Student: The target is a polymer-forming cytoskeletal protein from candidate division MSBL1.

Target sequence: MGSEENKTVEYSGDVSGDYSGDFEVTVDFEKGRVEGTFRGGGFGIDVTGSVSDKGIKAEGSVMGQTVKISGKVSEDRSSIEGKWEVPRFGSGEWKGTKSQ

Starting binder: SNHMSSGVREESKQAVREGFKGLKLSSKVLNQIIELYVQLVDRFFKTGLTEEDYADFFDKLEDVLNANKVSASKAKAIDFIVPQLILRAVEKYQ

Co-folded model of the target and the binder:
Amino acid sequence: MGSEENKTVEYSGDVSGDYSGDFEVTVDFEKGRVEGTFRGGGFGIDVTGSVSDKGIKAEGSVMGQTVKISGKVSEDRSSIEGKWEVPRFGSGEWKGTKSQ
Amino acid sequence: SNHMSSGVREESKQAVREGFKGLKLSSKVLNQIIELYVQLVDRFFKTGLTEEDYADFFDKLEDVLNANKVSASKAKAIDFIVPQLILRAVEKYQ
């Protein structure tokens, strides 16, 4: 079974833009699911969403505002990157690599 | 309010004044924001805060800023400062 290479991959890295911080996400490529945490400005925000051949889309909430996360996974799944946006509070980018 | 002491009320007012001291807001605008913020802190003490409570607060804040034609740069600073004030208040009074 090739399930170990396709089941889940953990990524971590940096958040930048209007806020700076870090993130951790787990991507389940078999089920097409993403979950993780984005941190910045003293906030820690849990996000959930999906992954497909079109990339990653995830959402969370902070103080009544929807956090929108979008991005792409590299072809070899070694890295991910994308953008984040929270209405009123700001926007930016995120990027990271496999954490193990 | 019965749940928020007069000391906490005054601390909340001062947190807004200190946070905004460099923005040179009119007394009218400053007082309107203070009243919204104090109402939010009071609700925190009465019931805790839901996502709807936060959303309502930020909608009303936006209305105050728009109605008073606060500049885009000041509005951005306020939107950056106010979440920090809330976070610290929740941590302090938990």

Tutor: All structures and binding effects here are computed predictions, not experimental findings.

Student: Does changing the binder's Y to N at position 54, A to F at 55, F to W at 58 and E to D at 62 make it a weaker binder?

Tutor: Yes, it is predicted to be much weaker, with no reliable placement on the target. In the start, our reference, these positions lie on helix 3: Y54 and F58 rest against target M63, A55 grazes it, and E62 forms a salt bridge with target R88. Shrinking one ring while enlarging its neighbours may spoil the fit.

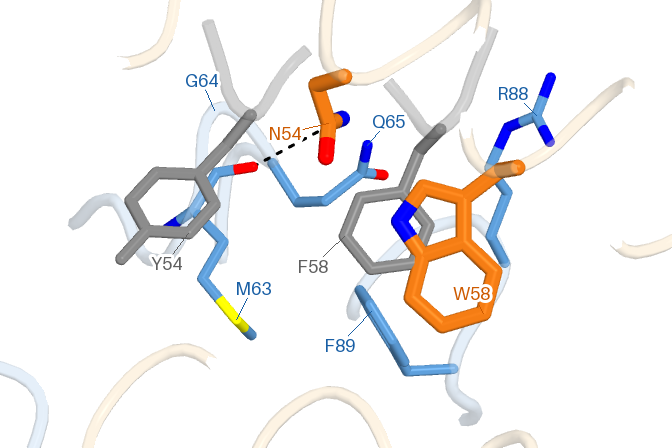
F58W and Y54N near target M63, R88 and F89, with old side chains gray, new ones orange and target residues blue. These views use one predicted model apiece and draw its polar contacts as dashes; the text goes by what most predictions agree on, which may be fewer bonds.

Student: What's the binding outcome of E to Y at position 51, F to Y at 58, E to K at 62 and L to Y at 87?

Tutor: A large predicted reduction, again without a dependable pose. In the reference, E51 hydrogen-bonds to target S61 and the G64 backbone, while L87, on helix 4, touches target G42 and F43. Lysine at 62 could repel target R88, but no change is tested alone.

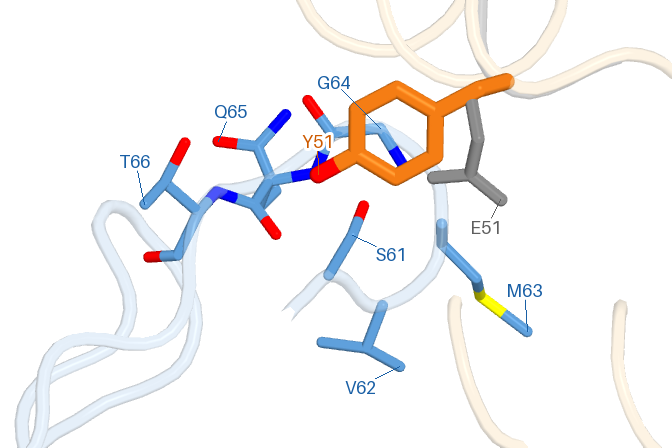
E51Y, laid onto the reference pose, near target S61, M63 and G64.

Student: How would E to Q at position 51, F to L at 58 and L to Y at 87 change the interaction?

Tutor: It would weaken greatly in the model, which cannot settle on a pose. Leucine may not replace the broad face F58 offers target M63, R88 and F89, though the lost charge at 51 or added bulk at 87 could also matter.

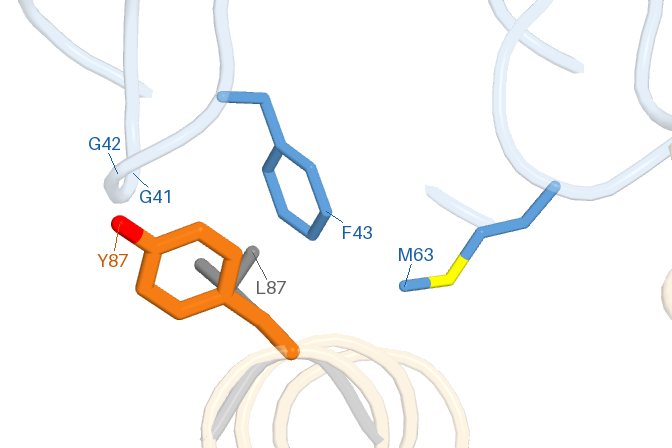
L87Y, laid onto the reference pose, near target G41, G42, F43 and M63.

Student: Is binding preserved with E to D at position 51, F to K at 80 and L to K at 87?

Tutor: Yes, predicted binding is essentially preserved, and the start stays the reference. D51 still hydrogen-bonds to target S61, though no longer to the G64 backbone. K80 keeps contact with target Y19, and K87 with target G42 and F43, plausibly through the greasy stems of the lysines.

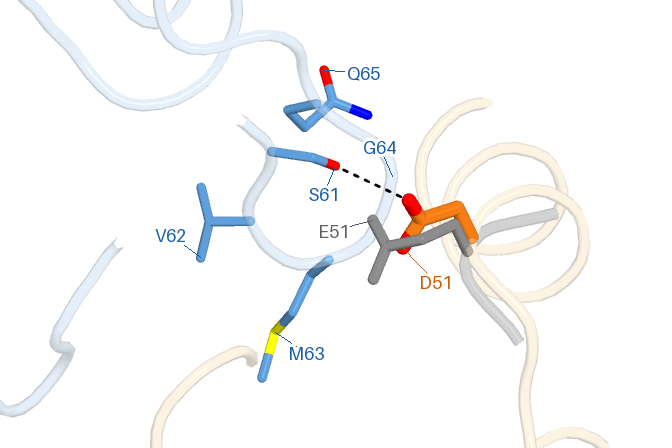
E51D near target S61, M63 and G64.

Student: Does E to A at position 51, with E to Y at 62 and P to S at 83, weaken binding?

Tutor: Yes, greatly, by prediction, and the pose becomes uncertain. Alanine cannot make E51's hydrogen bonds, tyrosine cannot form a salt bridge with target R88, and serine offers target F89 less nonpolar surface than P83. Any of these might contribute.

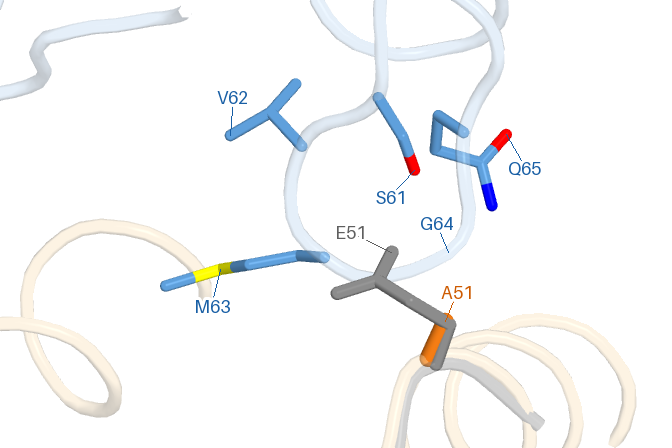
E51A, laid onto the reference pose, near target S61, M63 and G64.

Student: What comes of H to N at position 3, F to L at 20, D to F at 79 and P to M at 83?

Tutor: A predicted improvement, and this variant becomes the reference. Positions 3 and 20 have no lasting target contact. On helix 4, D79 touches only target R88, whereas F79 also meets F89. P83 touches only target F89, whereas M83 also reaches F43 and M63. Fuller coverage of this hydrophobic patch is a likely reason.

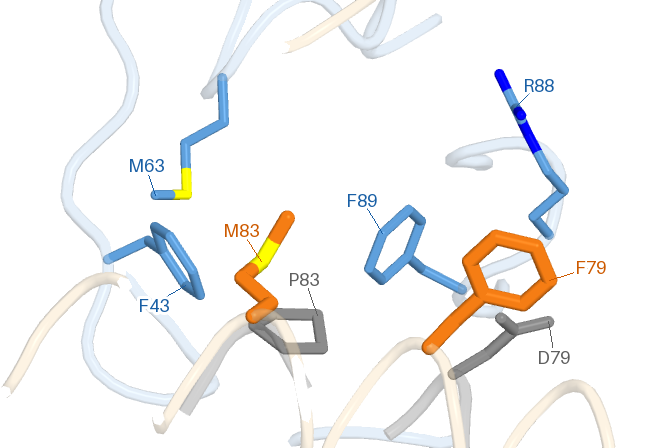
P83M and D79F near target F43, M63, R88 and F89.

Student: How would E to D at position 62 affect the interaction?

Tutor: It likely wouldn't change predicted binding, so the reference stands. Aspartate is shorter but keeps the charge, and it retains both the packing and the salt bridge with target R88.

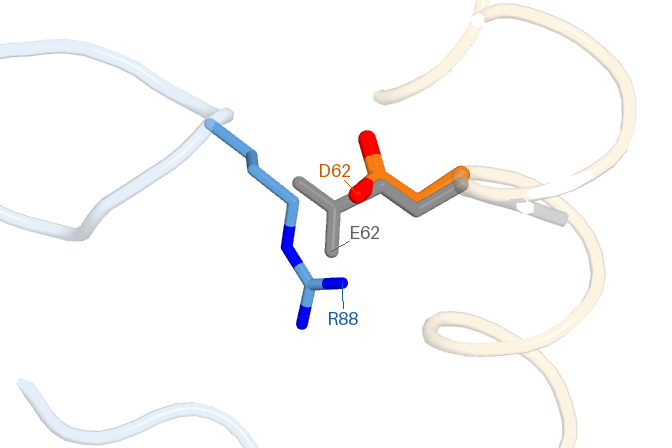
E62D beside target R88.

Student: Is binding preserved with E to D at position 51, Y to W at 54, D to N at 59 and L to F at 87?

Tutor: No, the prediction falls sharply. D51 loses the hydrogen bonds to target S61 and G64, and N59 trades a salt bridge with target R88 for a hydrogen bond. W54 still meets target M63, but F87 loses it. Aspartate at 51 is tolerated in an earlier variant, so its effect may depend on its surroundings.

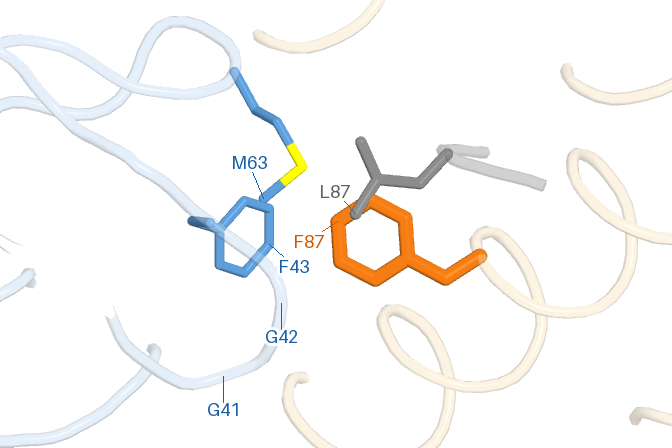
L87F near target G42, F43 and M63.

Student: Does L to K at position 87, by itself, make a weaker binder?

Tutor: No, a stronger one in the prediction, and it becomes the reference. L87 lies against target F43 and M63. K87 gives up M63 but keeps F43 and hydrogen-bonds to the target's G42 backbone. A flexible chain with a polar tip seems to suit this spot.

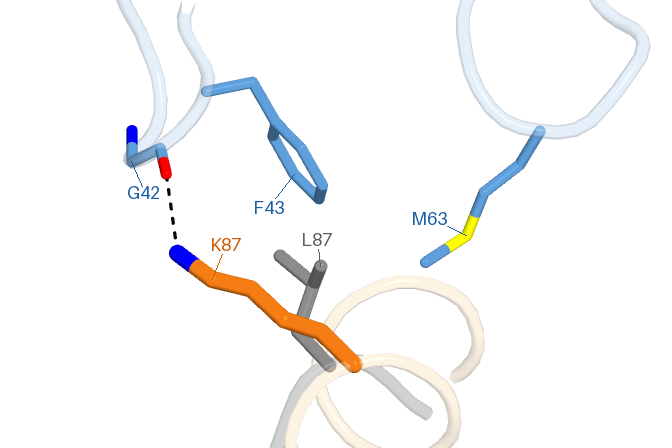
L87K near target G42, F43 and M63.

Student: What's the binding outcome of K to W at position 76?

Tutor: A large predicted reduction. On helix 4, K76 forms a salt bridge with target D18 and leans on F89. Tryptophan touches target D18, Y19 and F89 and hydrogen-bonds to the F89 backbone, but the salt bridge goes, as does binder F80's contact with target G41. Added contact apparently cannot replace the charge pairing.

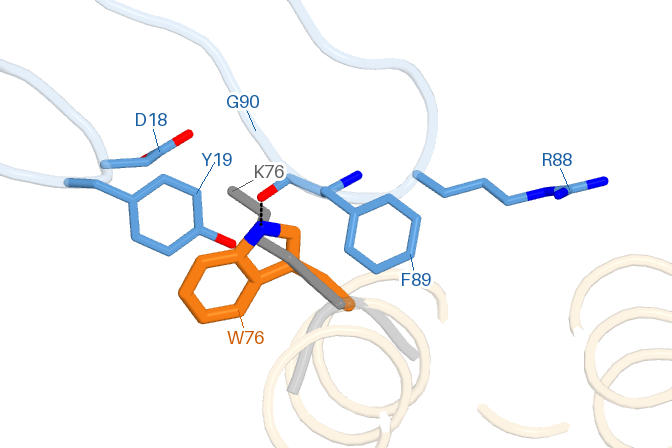
K76W near target D18, Y19 and F89.

Student: How would Y to T at position 54, D to N at 59 and F to W at 79 alter things?

Tutor: They would weaken modelled binding substantially. T54 keeps target M63 and adds a hydrogen bond to its backbone, and W79 keeps target R88 and F89. However, N59 only brushes R88, and binder K76 leaves target F89. Losing the D59 salt bridge is a plausible cause, though not an isolated one.

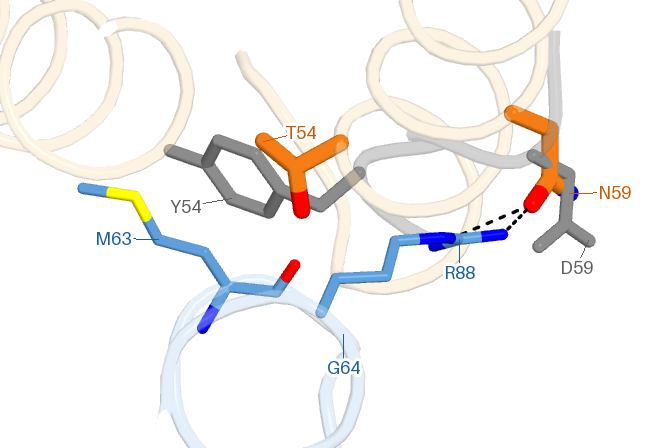
Y54T and D59N near target M63, G64 and R88.

Student: Is binding preserved with E to G at position 62, I to T at 78 and K to A at 87?

Tutor: Preserved and improved, the model predicts, making this the reference. G62 gives up the salt bridge with target R88, position 78 stays off the interface, and A87 keeps target F43 without the G42 hydrogen bond. Meanwhile, binder F58 gains packing on target M63 and a backbone hydrogen bond to R88. Smaller side chains may let the helices settle better, but the credit cannot be divided.

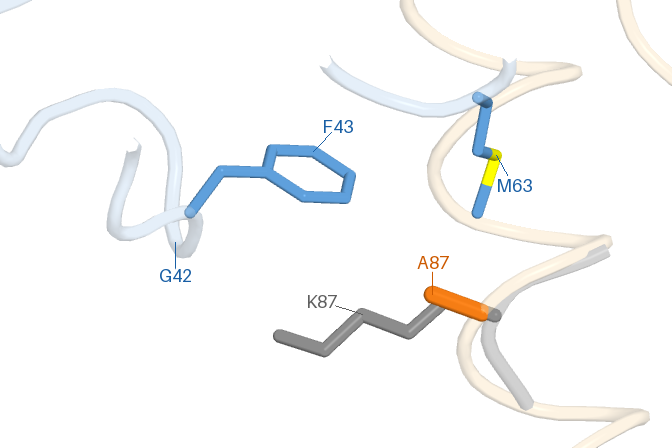
K87A near target G42, F43 and M63.

Student: Does F to Y at position 58, with F to M at both 79 and 80, weaken binding?

Tutor: Yes, the expected loss is large. Y58 keeps target Q65 and F89 but loses M63 and the hydrogen bond to R88, and binder E51 lets go of target S61. Both methionines retain the old partners, so the trouble may lie in the added hydroxyl or in losing flat rings.

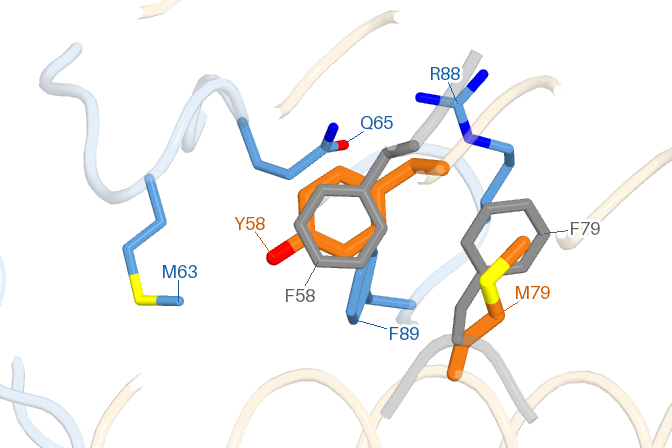
F58Y and F79M near target M63, Q65, R88 and F89.

Student: What's the result of F to Q at position 79?

Tutor: A large drop in predicted binding. Q79 still touches target R88 and F89, so the contacts alone don't explain it. An aromatic face probably suits those arginine and phenylalanine side chains better than a polar amide does.

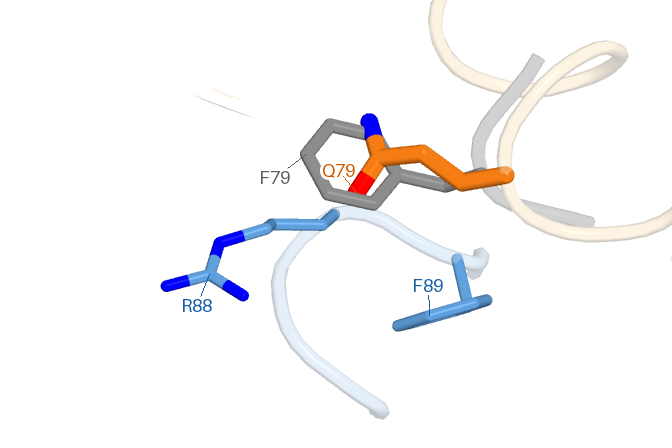
F79Q beside target R88 and F89.

Student: How would D to N at position 56, F to H at 80, M to P at 83 and A to L at 87 change the interaction?

Tutor: It would be far weaker, by prediction. Position 56 has no stable target contact. H80 gains hydrogen bonds to target Y19, and L87 adds target G42. But P83 loses target V62 and M63, and binder K76 loses its salt bridge with target D18, which may outweigh those gains.

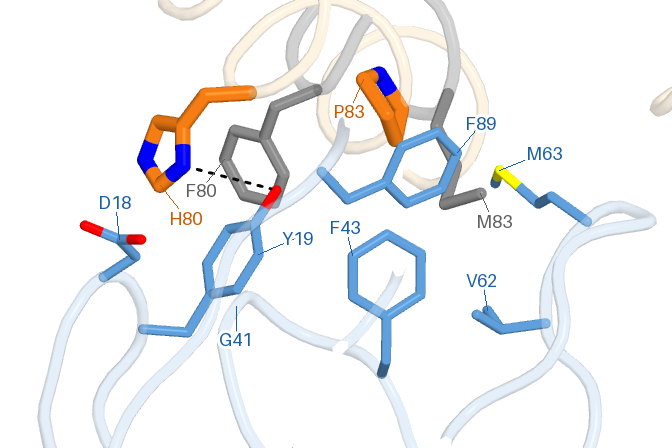
M83P and F80H near target D18, Y19, F43, V62, M63 and F89.

Student: Does binding survive F to I at position 58, D to G at 59 and F to A at 80?

Tutor: No, predicted binding falls steeply, with no trustworthy pose. The changes remove the ring against target M63, Q65 and F89, the charge paired with R88, and the ring against Y19 and G41. That is probably too much support to lose together.

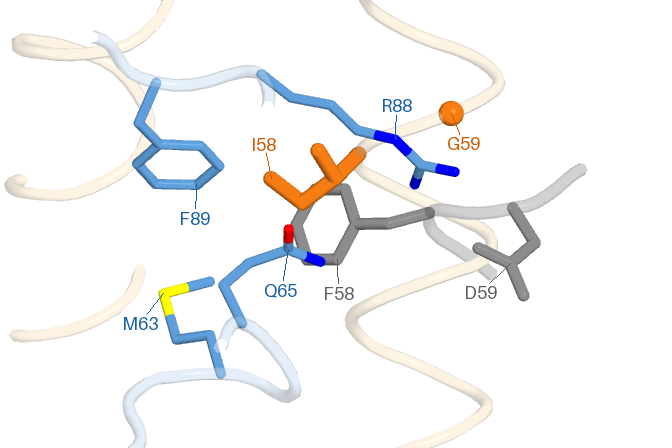
F58I and D59G near target M63, Q65, R88 and F89.

Student: Does A to R at position 55, with F to L at 58 and Q to K at 84, make a weaker binder?

Tutor: Yes, much weaker in the model. A55 sits against target G64, which R55 merely skims. Of F58's partners, L58 keeps only target Q65, while K84 touches target F43 as Q84 does. The changes on helix 3 look the likelier cause.

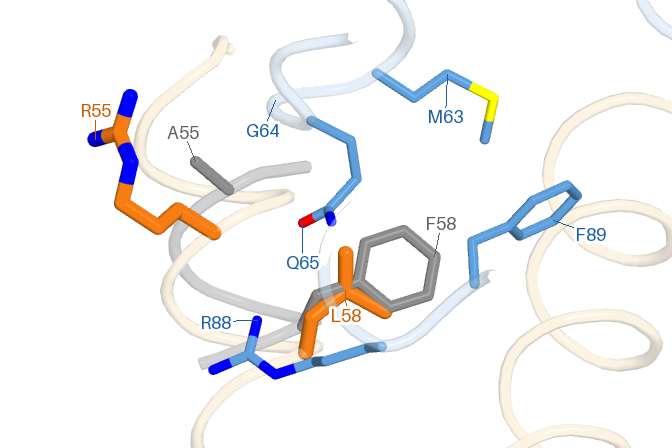
F58L and A55R near target M63, G64, Q65, R88 and F89.

Student: What's the binding outcome of M to P at position 83 alone?

Tutor: A large predicted reduction. Proline keeps target F43 and F89 but no longer reaches V62 or M63, and binder F58, K76 and F80 also lose contacts. Methionine's length seems to fill the hydrophobic patch, and proline may disturb helix 4 as well.

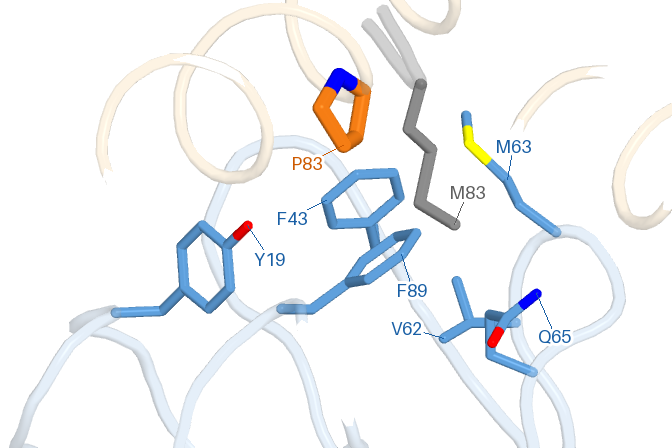
M83P near target F43, V62, M63 and F89.

Student: Which design is best overall?

Tutor: The reference carrying N3, L20, G62, T78, F79, M83 and A87, predicted to bind far better than the start, with a confidently modelled interface.

Final binder: SNNMSSGVREESKQAVREGLKGLKLSSKVLNQIIELYVQLVDRFFKTGLTEEDYADFFDKLGDVLNANKVSASKAKATFFIVMQLIARAVEKYQ

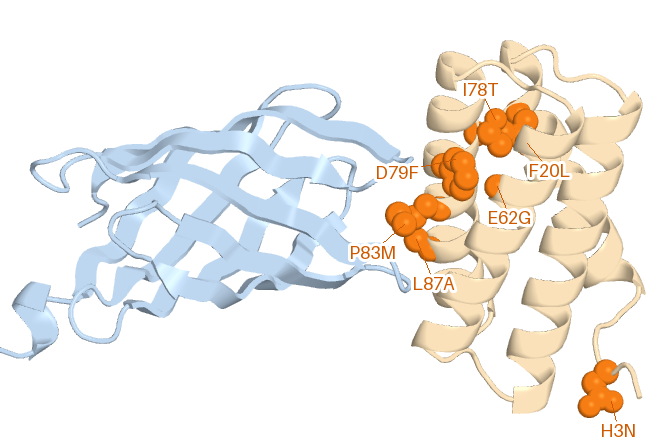
The final complex, with the target pale blue, the binder pale orange and side chains that differ from the start as orange spheres.

Student: What does this target want from a binder?

Tutor: The predictions favor hydrophobic coverage of target F43, V62, M63 and F89, supported by charge pairs. On the binder, single changes support a long nonpolar methionine at 83, an aromatic ring at 79 and a lysine at 76 facing target D18. Combined changes suggest keeping F58 and Y54 against target M63, D59 paired with R88, E51 near S61, a small A55 against G64, and F80 against Y19, although lysine is tolerated there in one variant. Position 62 can do without its salt bridge, and 87 accepts lysine or alanine.

The predictions argue against proline at 83, glutamine at 79 and tryptophan at 76. Less certainly, since these come only alongside other changes, they also disfavor aromatic rings at 87, neutralizing D59 and replacing F58.